# Nanobody design against a Corallococcus carrier domain

The target is a carrier domain-containing protein from Corallococcus llansteffanensis.

Target sequence: MMRPELRNTVIDEVMKRVRAGMAAPPDDGAELASLGIDSMDIITILTNLEKRAGLDFDRIVGLTPPKTLEDLLTMVEGACA

Starting nanobody, numbered sequentially along the chain: QVQLVESGGGLVRPGGSLRLSCAASGSIDNIFLMGWYRQAPGKQRELVARIIIPPYIKYADSVKGRFTISRDNAKNAVYLQMNSLKPEDTAVYYCNAYVLLFIFRSYWGQGTQVTVSS

A model of the two together, with the target as the first chain:
């Protein structure tokens, strides 16, 4: 179960990069591409999460890129202590 | 596949400077992060510095203010300027790159020796 503060940090980074006009966080099942989030945005999000939440890039080696917000949350939970 | 080749290591006196270079070749279009680790005899390999793009840079506490990492994305090369070198910096320095294509992968160079001695 993901810690609320980590979830909030992930949502904050995602909301910075969603398409214009979105006022509320998306559902966890939302596809990141449909939100306007591309591969470079995903890299930027993970980079900022290393700074803000201690994300360990070595712990994501071997994983597929996240397709949905839920995938991203799961990946980040696994890569943060 | 990505190949990493380090250069620029050598013997230097305390207080001296060295500049390490790492050139990437092969399937380089998907490299998103490059960096340097080091390993002294009998010690674990440790992060020295790594970079995605400025300002997304991380340094080990022991090298902050003395080492500067930079990246030339056009050449897919990364550099480590090492100033005010100390005997404690003696180690083999390894270049590292992270790639995202179908999965997240990492690659390592063969290492280059840095020796700081009187």
């Amino acid at each position: 179960m993901m810690r609320p503060e980590l979830r909030n940090t992930v949502i904050d980074e995602v909301m910075k990069r969603v398409r214009a006009g979105m006022a509320a966080p998306p559902d966890d099942g939302a596809e990141l591409a449909s939100l306007g989030i591309d591969s470079m945005d995903i890299i930027t999000i993970l980079t900022n999460l290393e700074k803000r939440a201690g994300l360990d890039f070595d712990r994501i080696v071997g994983l597929t890129p996240p397709k949905t917000l839920e995938d991203l949350l799961t990946m980040v939970e696994g890569a943060c202590a | 596949q990505v190949q990493l080749v380090e250069s620029g290591g050598g013997l230097v006196r305390p207080g001296g400077s060295l500049r390490l270079s790492c050139a990437a070749s092969g399937s380089i279009d998907n490299i998103f992060l490059m960096g340097w680790y080091r390993q002294a005899p009998g010690k674990q390999r440790e992060l020295v510095a790594r970079i995605i793009i400025p300002p997304y840079i991380k340094y080990a506490d022991s090298v902050k203010g003395r080492f500067t990492i930079s990246r030339d994305n056009a050449k897919n090369a990364v550099y480590l300027q090492m100033n005010s070198l100390k005997p404690e910096d003696t180690a083999v320095y390894y270049c590292n790159a992270y790639v995202l294509l179908f999965i997240f992968r990492s690659y390592w160079g063969q290492g280059t020796q840095v020796t700081v001695s009187s």

All structures and binding changes here are computed, not measured, and reflect how a structure prediction model rates each variant's interface.

## CDR3 and its neighboring loops

How does the starting nanobody respond to Ile52Val + Tyr98Pro + Phe102Leu + Ser106Asp?

Prediction: The calculation strongly disfavors this design, so the start remains the parent sequence. The model cannot place it reliably. In the parent, CDR3's Tyr98 rests against target Phe57 and Val61 and hydrogen-bonds to Asp58. Proline lacks that ring and hydroxyl and restricts the backbone, making it a plausible but unproven cause.

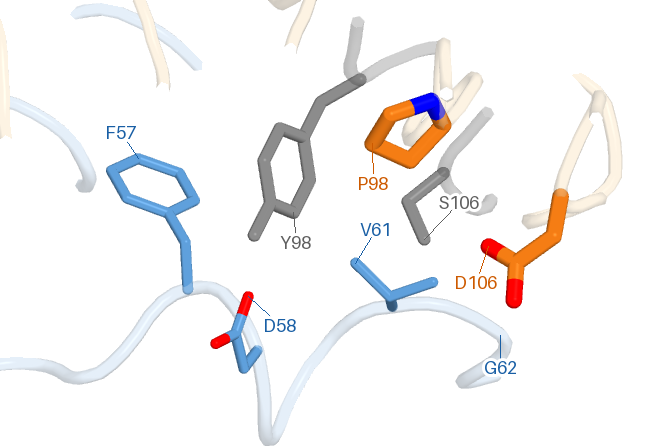
Tyr98Pro and Ser106Asp near target Phe57, Asp58 and Val61, with old side chains gray, new ones orange and target residues blue. In every panel, a dashed line is a polar contact in that particular model; only those that persist from model to model count as bonds in the text.

What happens with Phe32Tyr + Phe104Trp?

Prediction: Computed binding goes down, and the parent stays. In CDR1, Tyr32 trades target Phe57 for Ser39 and Met40. In CDR3, Trp104 keeps the backbone hydrogen bonds to target Gly62 and Leu63 but loses Leu46 and Met75. The larger rings may fit these hydrophobic surfaces less well.

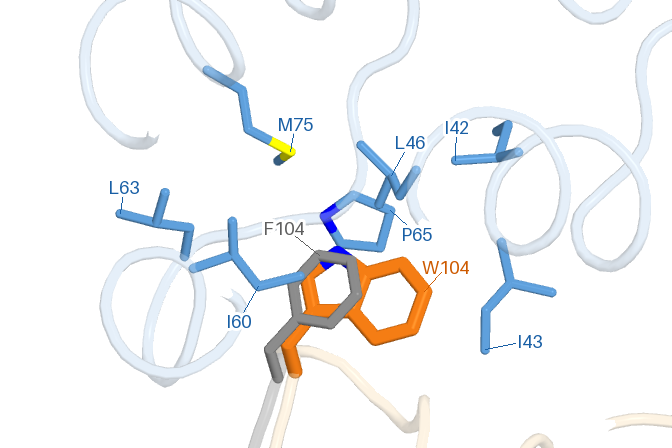
Phe104Trp among target Leu46, Ile60, Leu63 and Met75.

What about Phe32Leu + Ile103Tyr + Phe104Tyr + Ser106Asp?

Prediction: The design scores level with the parent and is not kept. Leu32 gives up target Phe57 for Met40, Tyr103 loses Leu63, and Tyr104 exchanges Leu46 for Pro65. Asp106 sits near the like-charged target Asp58, and the bond from binder Tyr98 to that residue disappears. Gains and losses may cancel.

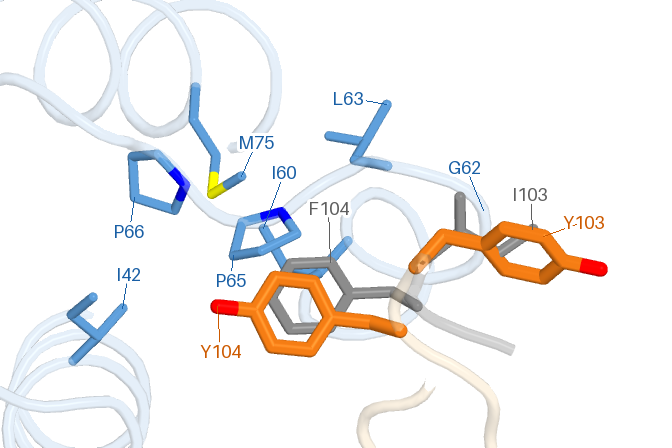
Phe104Tyr and Ile103Tyr beside target Ile60, Gly62, Leu63 and Pro65.

## The polar edge around CDR2

How does Tyr56Asp fare in CDR2?

Prediction: Predicted affinity is higher, and this becomes the parent sequence. Tyr56 lay against target Thr47, whereas Asp56 forms a salt bridge with target Lys51. A short acidic side chain appears to suit this polar helix face better than a ring.

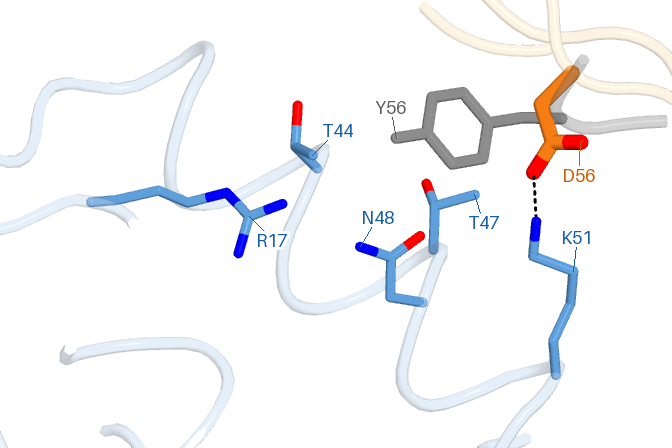
Tyr56Asp near target Thr47 and Lys51.

What follows from Arg50Asp + Arg105Leu?

Prediction: Computed binding is essentially unchanged, and neither replacement is kept. CDR2's Arg50 had a salt bridge to target Glu50, and Asp50 puts a like charge there instead. Binder Lys58 gains a hydrogen bond to that glutamate's backbone, perhaps compensating. Binder position 105 only grazes target Val61 either way.

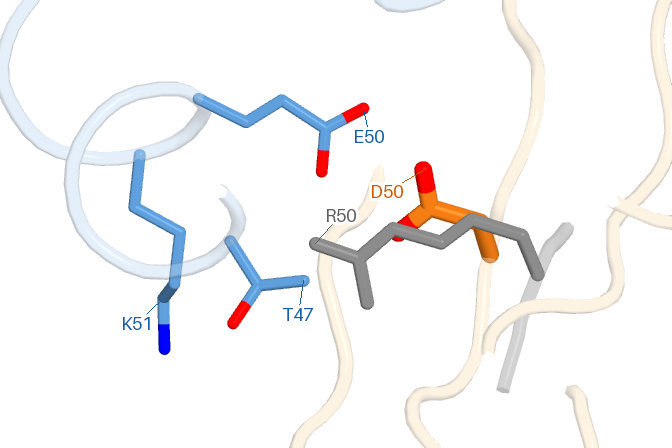
Arg50Asp facing target Thr47, Glu50 and Lys51.

## CDR3 along the target loop

What does Leu100Met + Phe102Val + Ile103Thr + Ser106Lys do?

Prediction: The calculation favors this design, and all four replacements carry forward. Flexible Met100 retains target Ile43 and Pro65 and also reaches Ser39. Val102 stays peripheral, while Thr103 keeps target Gly62 and Leu63 but loses Thr64. Where Ser106 only brushed target Val61, Lys106 forms a salt bridge with Asp58. Charge pairing and added reach could both help, but their effects cannot be separated.

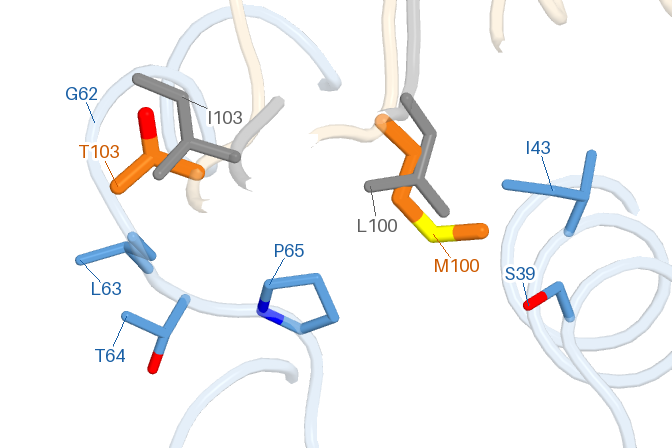
Ile103Thr and Leu100Met near target Ser39, Ile43, Gly62, Leu63 and Pro65.

How does Asn30Ser + Arg105Leu compare?

Prediction: The design is about as likely to bind, by the model, so the parent stands. Neither residue at CDR1 position 30 touches the target consistently, and binder position 105 again just skims target Val61. Such marginal positions seem to tolerate these replacements.

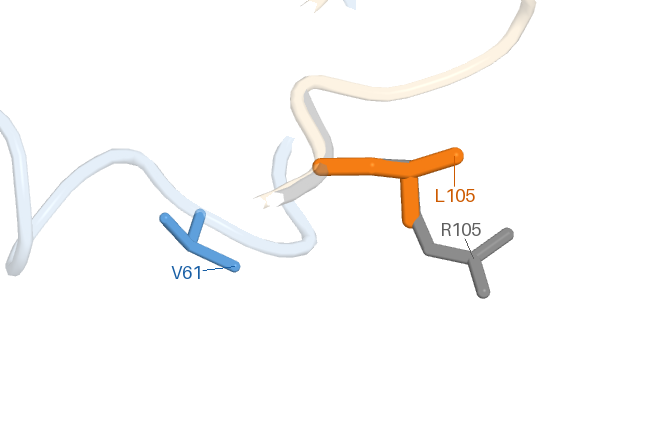
Arg105Leu beside target Val61.

## CDR1 and CDR2 against the target helices

What is the effect of Leu33Ser + Ile53Val?

Prediction: The design scores above the parent and replaces it. Ser33 still touches target Phe57, as leucine did. Ile53 leaned on target Met40, whereas Val53 hydrogen-bonds through its backbone to Thr47. Less bulk may let the loops settle against the helix, though neither replacement is isolated here.

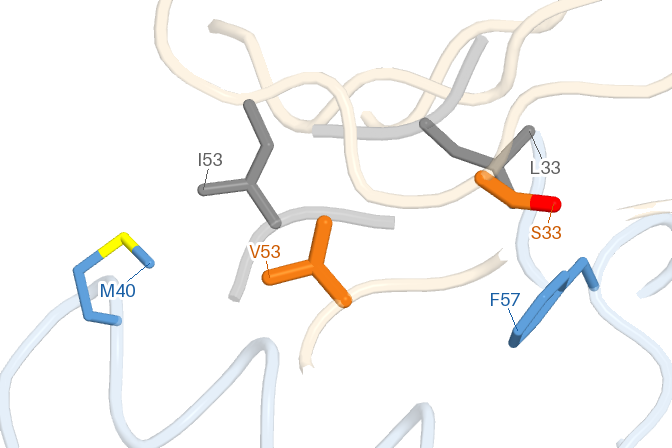
Ile53Val and Leu33Ser with target Met40 and Phe57.

What comes of Ile57Thr in CDR2?

Prediction: Computed binding goes up, and Thr57 joins the parent sequence. Neither side chain makes lasting contact with the target, so the contacts do not explain the gain. An effect on loop shape is possible.

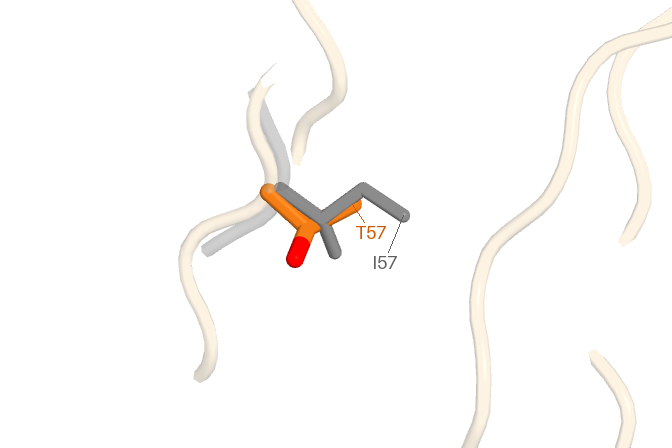
Ile57Thr, with no target residue close enough to be drawn.

How does Ser33Lys + Pro54Met + Asp56Ala + Phe104Leu fare?

Prediction: Predicted affinity is much lower, and the parent is retained. Lys33 trades target Phe57 for a salt bridge with Glu50, Met54 keeps Thr44, and Ala56 loses Lys51. Leu104 preserves its backbone bonds and gains target Val61 but loses Leu46, Thr64, Pro65, Pro66 and Met75. That lost packing may well outweigh the new charge pair.

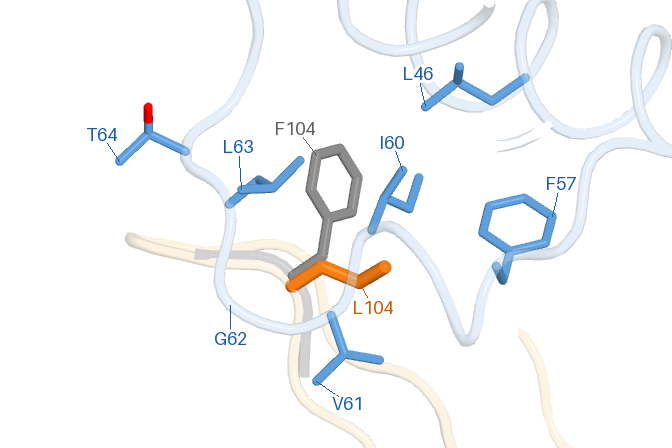
Phe104Leu near target Leu46, Ile60, Val61 and Thr64.

## Aromatic contacts and charged partners

What happens with Phe32Trp + Phe104Tyr?

Prediction: The design scores below the parent and is set aside. Trp32 keeps target Ile43 and Phe57 but loses Thr47, while Tyr104 loses Leu46 and Thr64. Extra bulk or a hydroxyl may disturb the fit. Binder Asp56, which in this parent simply lies against target Lys51, regains its salt bridge without rescuing the design.

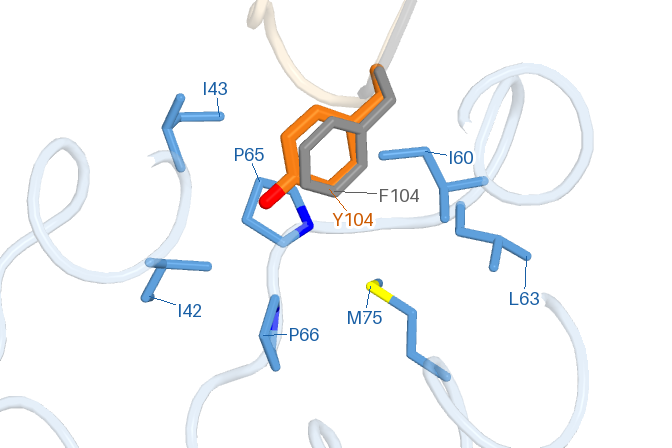
Phe104Tyr among target Ile60, Pro65, Pro66 and Met75.

What does Asp56Gly do?

Prediction: This design is less likely to bind, by the model, so Asp56 stays. Glycine loses target Lys51, and nearby binder Ile52 loses target Thr47 and Phe57. Aspartate probably offers both a complementary charge and a steadier loop.

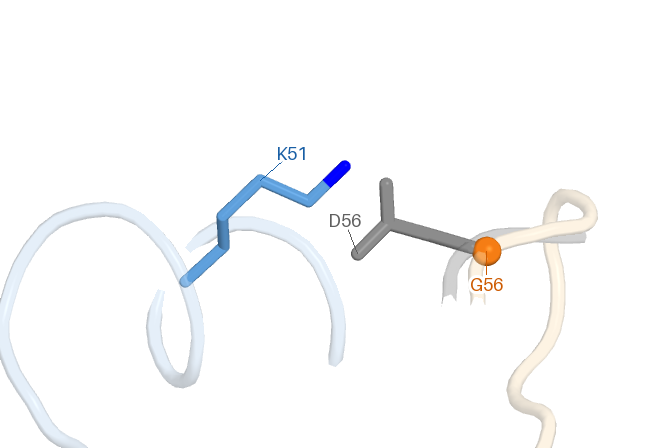
Asp56Gly beside target Lys51.

What about Val53Thr + Tyr98Trp + Phe104Leu + Lys106Asp?

Prediction: Computed binding drops sharply, and nothing carries forward. No dependable binding arrangement emerges. The replacements remove the Tyr98 hydroxyl and Lys106 charge that both engaged target Asp58, along with the Phe104 ring. Any of these could contribute, although Asp106 was tolerated in an earlier combination.

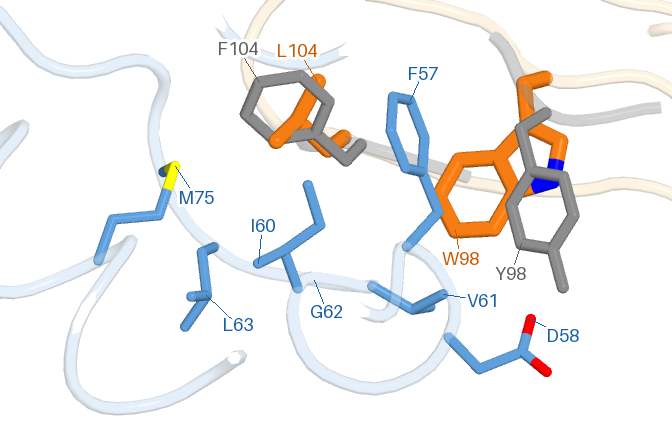
Phe104Leu and Tyr98Trp near target Phe57, Asp58, Ile60 and Met75.

## The surface around target Ile43 and Phe57

How does Ser33Val fare in CDR1?

Prediction: The calculation disfavors it, and Ser33 stays. Valine still touches target Phe57, but CDR2 loosens: Ile52 loses target Phe57, Val53 its bond to Thr47, and Pro54 its contact with Thr44. A branched side chain may push the neighboring loop out of position.

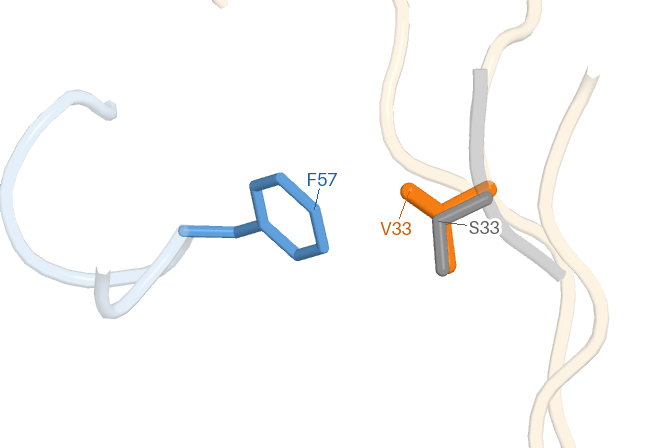
Ser33Val against target Phe57.

What follows from Asn30Trp + Met100Tyr?

Prediction: The design scores far below the parent, which stays. Trp30 keeps the contact Asn30 now makes with target Ile43 and adds Met40. Tyr100 holds only target Pro65, losing Ser39 and Ile43, and binder Lys58 loses its salt bridge to target Glu50. Rigid rings may crowd a region that suits slimmer side chains.

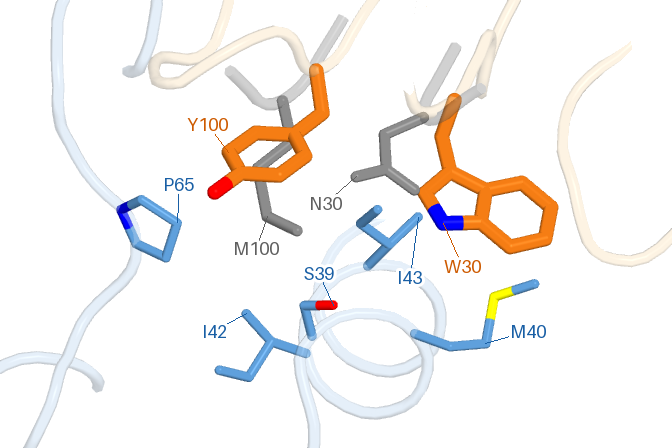
Met100Tyr and Asn30Trp around target Ser39, Met40, Ile43 and Pro65.

What is the effect of Ile52Tyr in CDR2?

Prediction: Predicted affinity is lower, so Ile52 remains. Tyrosine keeps target Thr47 and Phe57, loses Lys51 and hydrogen-bonds to Glu50. Meanwhile, binder Arg50 loses its salt bridge to that glutamate and binder Phe32 loses target Thr47. The new bond seems not to repay the disruption around it.

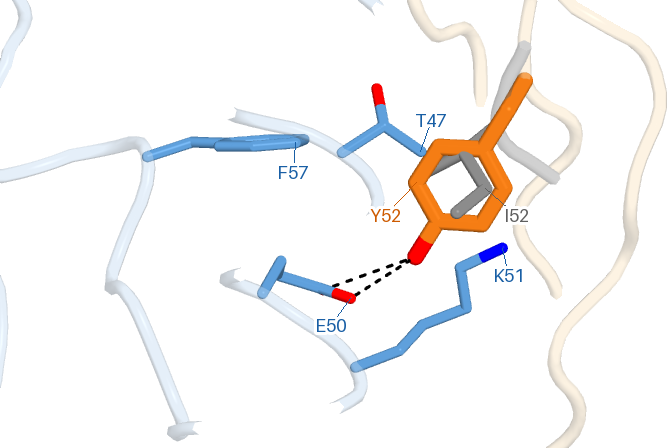
Ile52Tyr among target Thr47, Glu50, Lys51 and Phe57.

What happens with Val53Ile?

Prediction: The calculation shows no real preference, and Val53 stays. The backbone bond to target Thr47 survives the return to isoleucine. This suggests that Leu33Ser contributed more to the earlier paired gain, although the parent has changed since.

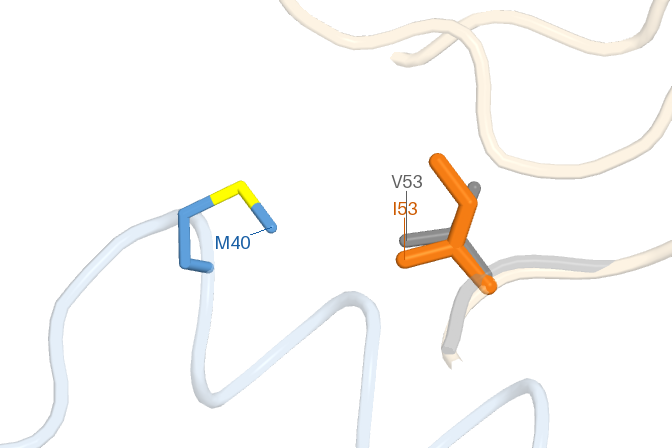
Val53Ile near target Met40.

How does Ser33Thr compare?

Prediction: Computed binding goes down, and the parent is unchanged. Threonine touches target Phe57 but causes the same CDR2 contact losses as valine. Because it retains a hydroxyl, size or branching is a likelier explanation than polarity.

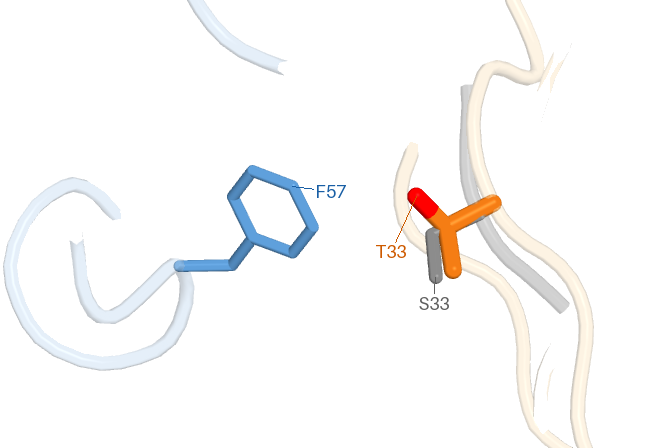
Ser33Thr against target Phe57.

What does Phe32Arg do in CDR1?

Prediction: The design is much less likely to bind, by the model, and is not kept. Its position on the target is uncertain. Phe32 spanned target Ile43, Thr47 and Phe57, a largely nonpolar patch that probably accommodates a charge poorly.

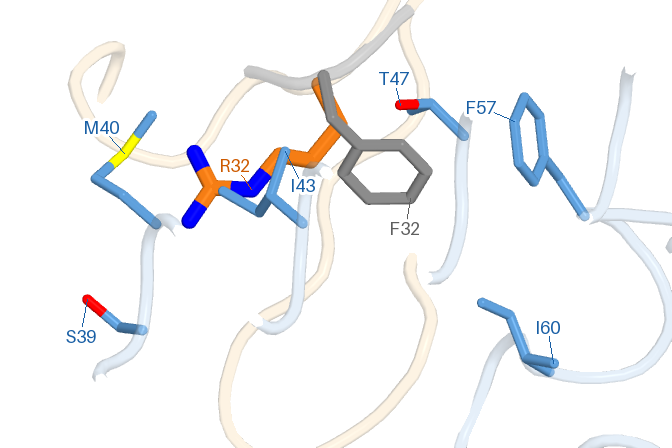
Phe32Arg, laid onto the parent's pose, near target Ile43, Thr47 and Phe57.

## The whole interface

The best design carries Leu33Ser + Ile53Val + Tyr56Asp + Ile57Thr + Leu100Met + Phe102Val + Ile103Thr + Ser106Lys. Its predicted affinity is far higher than the start's, and its interface is modelled with confidence.

Final sequence: QVQLVESGGGLVRPGGSLRLSCAASGSIDNIFSMGWYRQAPGKQRELVARIIVPPDTKYADSVKGRFTISRDNAKNAVYLQMNSLKPEDTAVYYCNAYVMLVTFRKYWGQGTQVTVSS

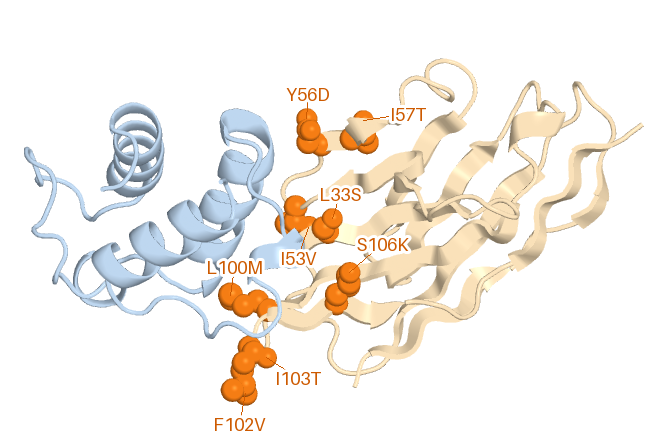
The final complex, with the target pale blue, the binder pale orange and side chains that differ from the start as orange spheres.

The predictions favor a hydrophobic center built on binder Phe32, over target Ile43 and Phe57, and binder Phe104, against target Leu46, Ile60 and Met75, with backbone bonds to Gly62 and Leu63. Phe104 is never replaced alone, but no design replacing it improves. Around this center, the binder does best with a small Ser33, a compact hydrophobic Ile52 and a flexible Met100.

At the edges, the model favors binder Asp56 near target Lys51, and designs that place Tyr98 and Lys106 by target Asp58. Binder Arg50 and Lys58 pair with target Glu50, although Arg50 appears dispensable. Thr57 helps without touching the target.

The predictions argue against arginine at binder position 32, branching at 33, tyrosine at 52 and glycine at 56. Less certainly, they disfavor replacing Tyr98 or adding large rings at 30 and 100. A new salt bridge or hydrogen bond is no guarantee of a computed gain when the surrounding packing suffers.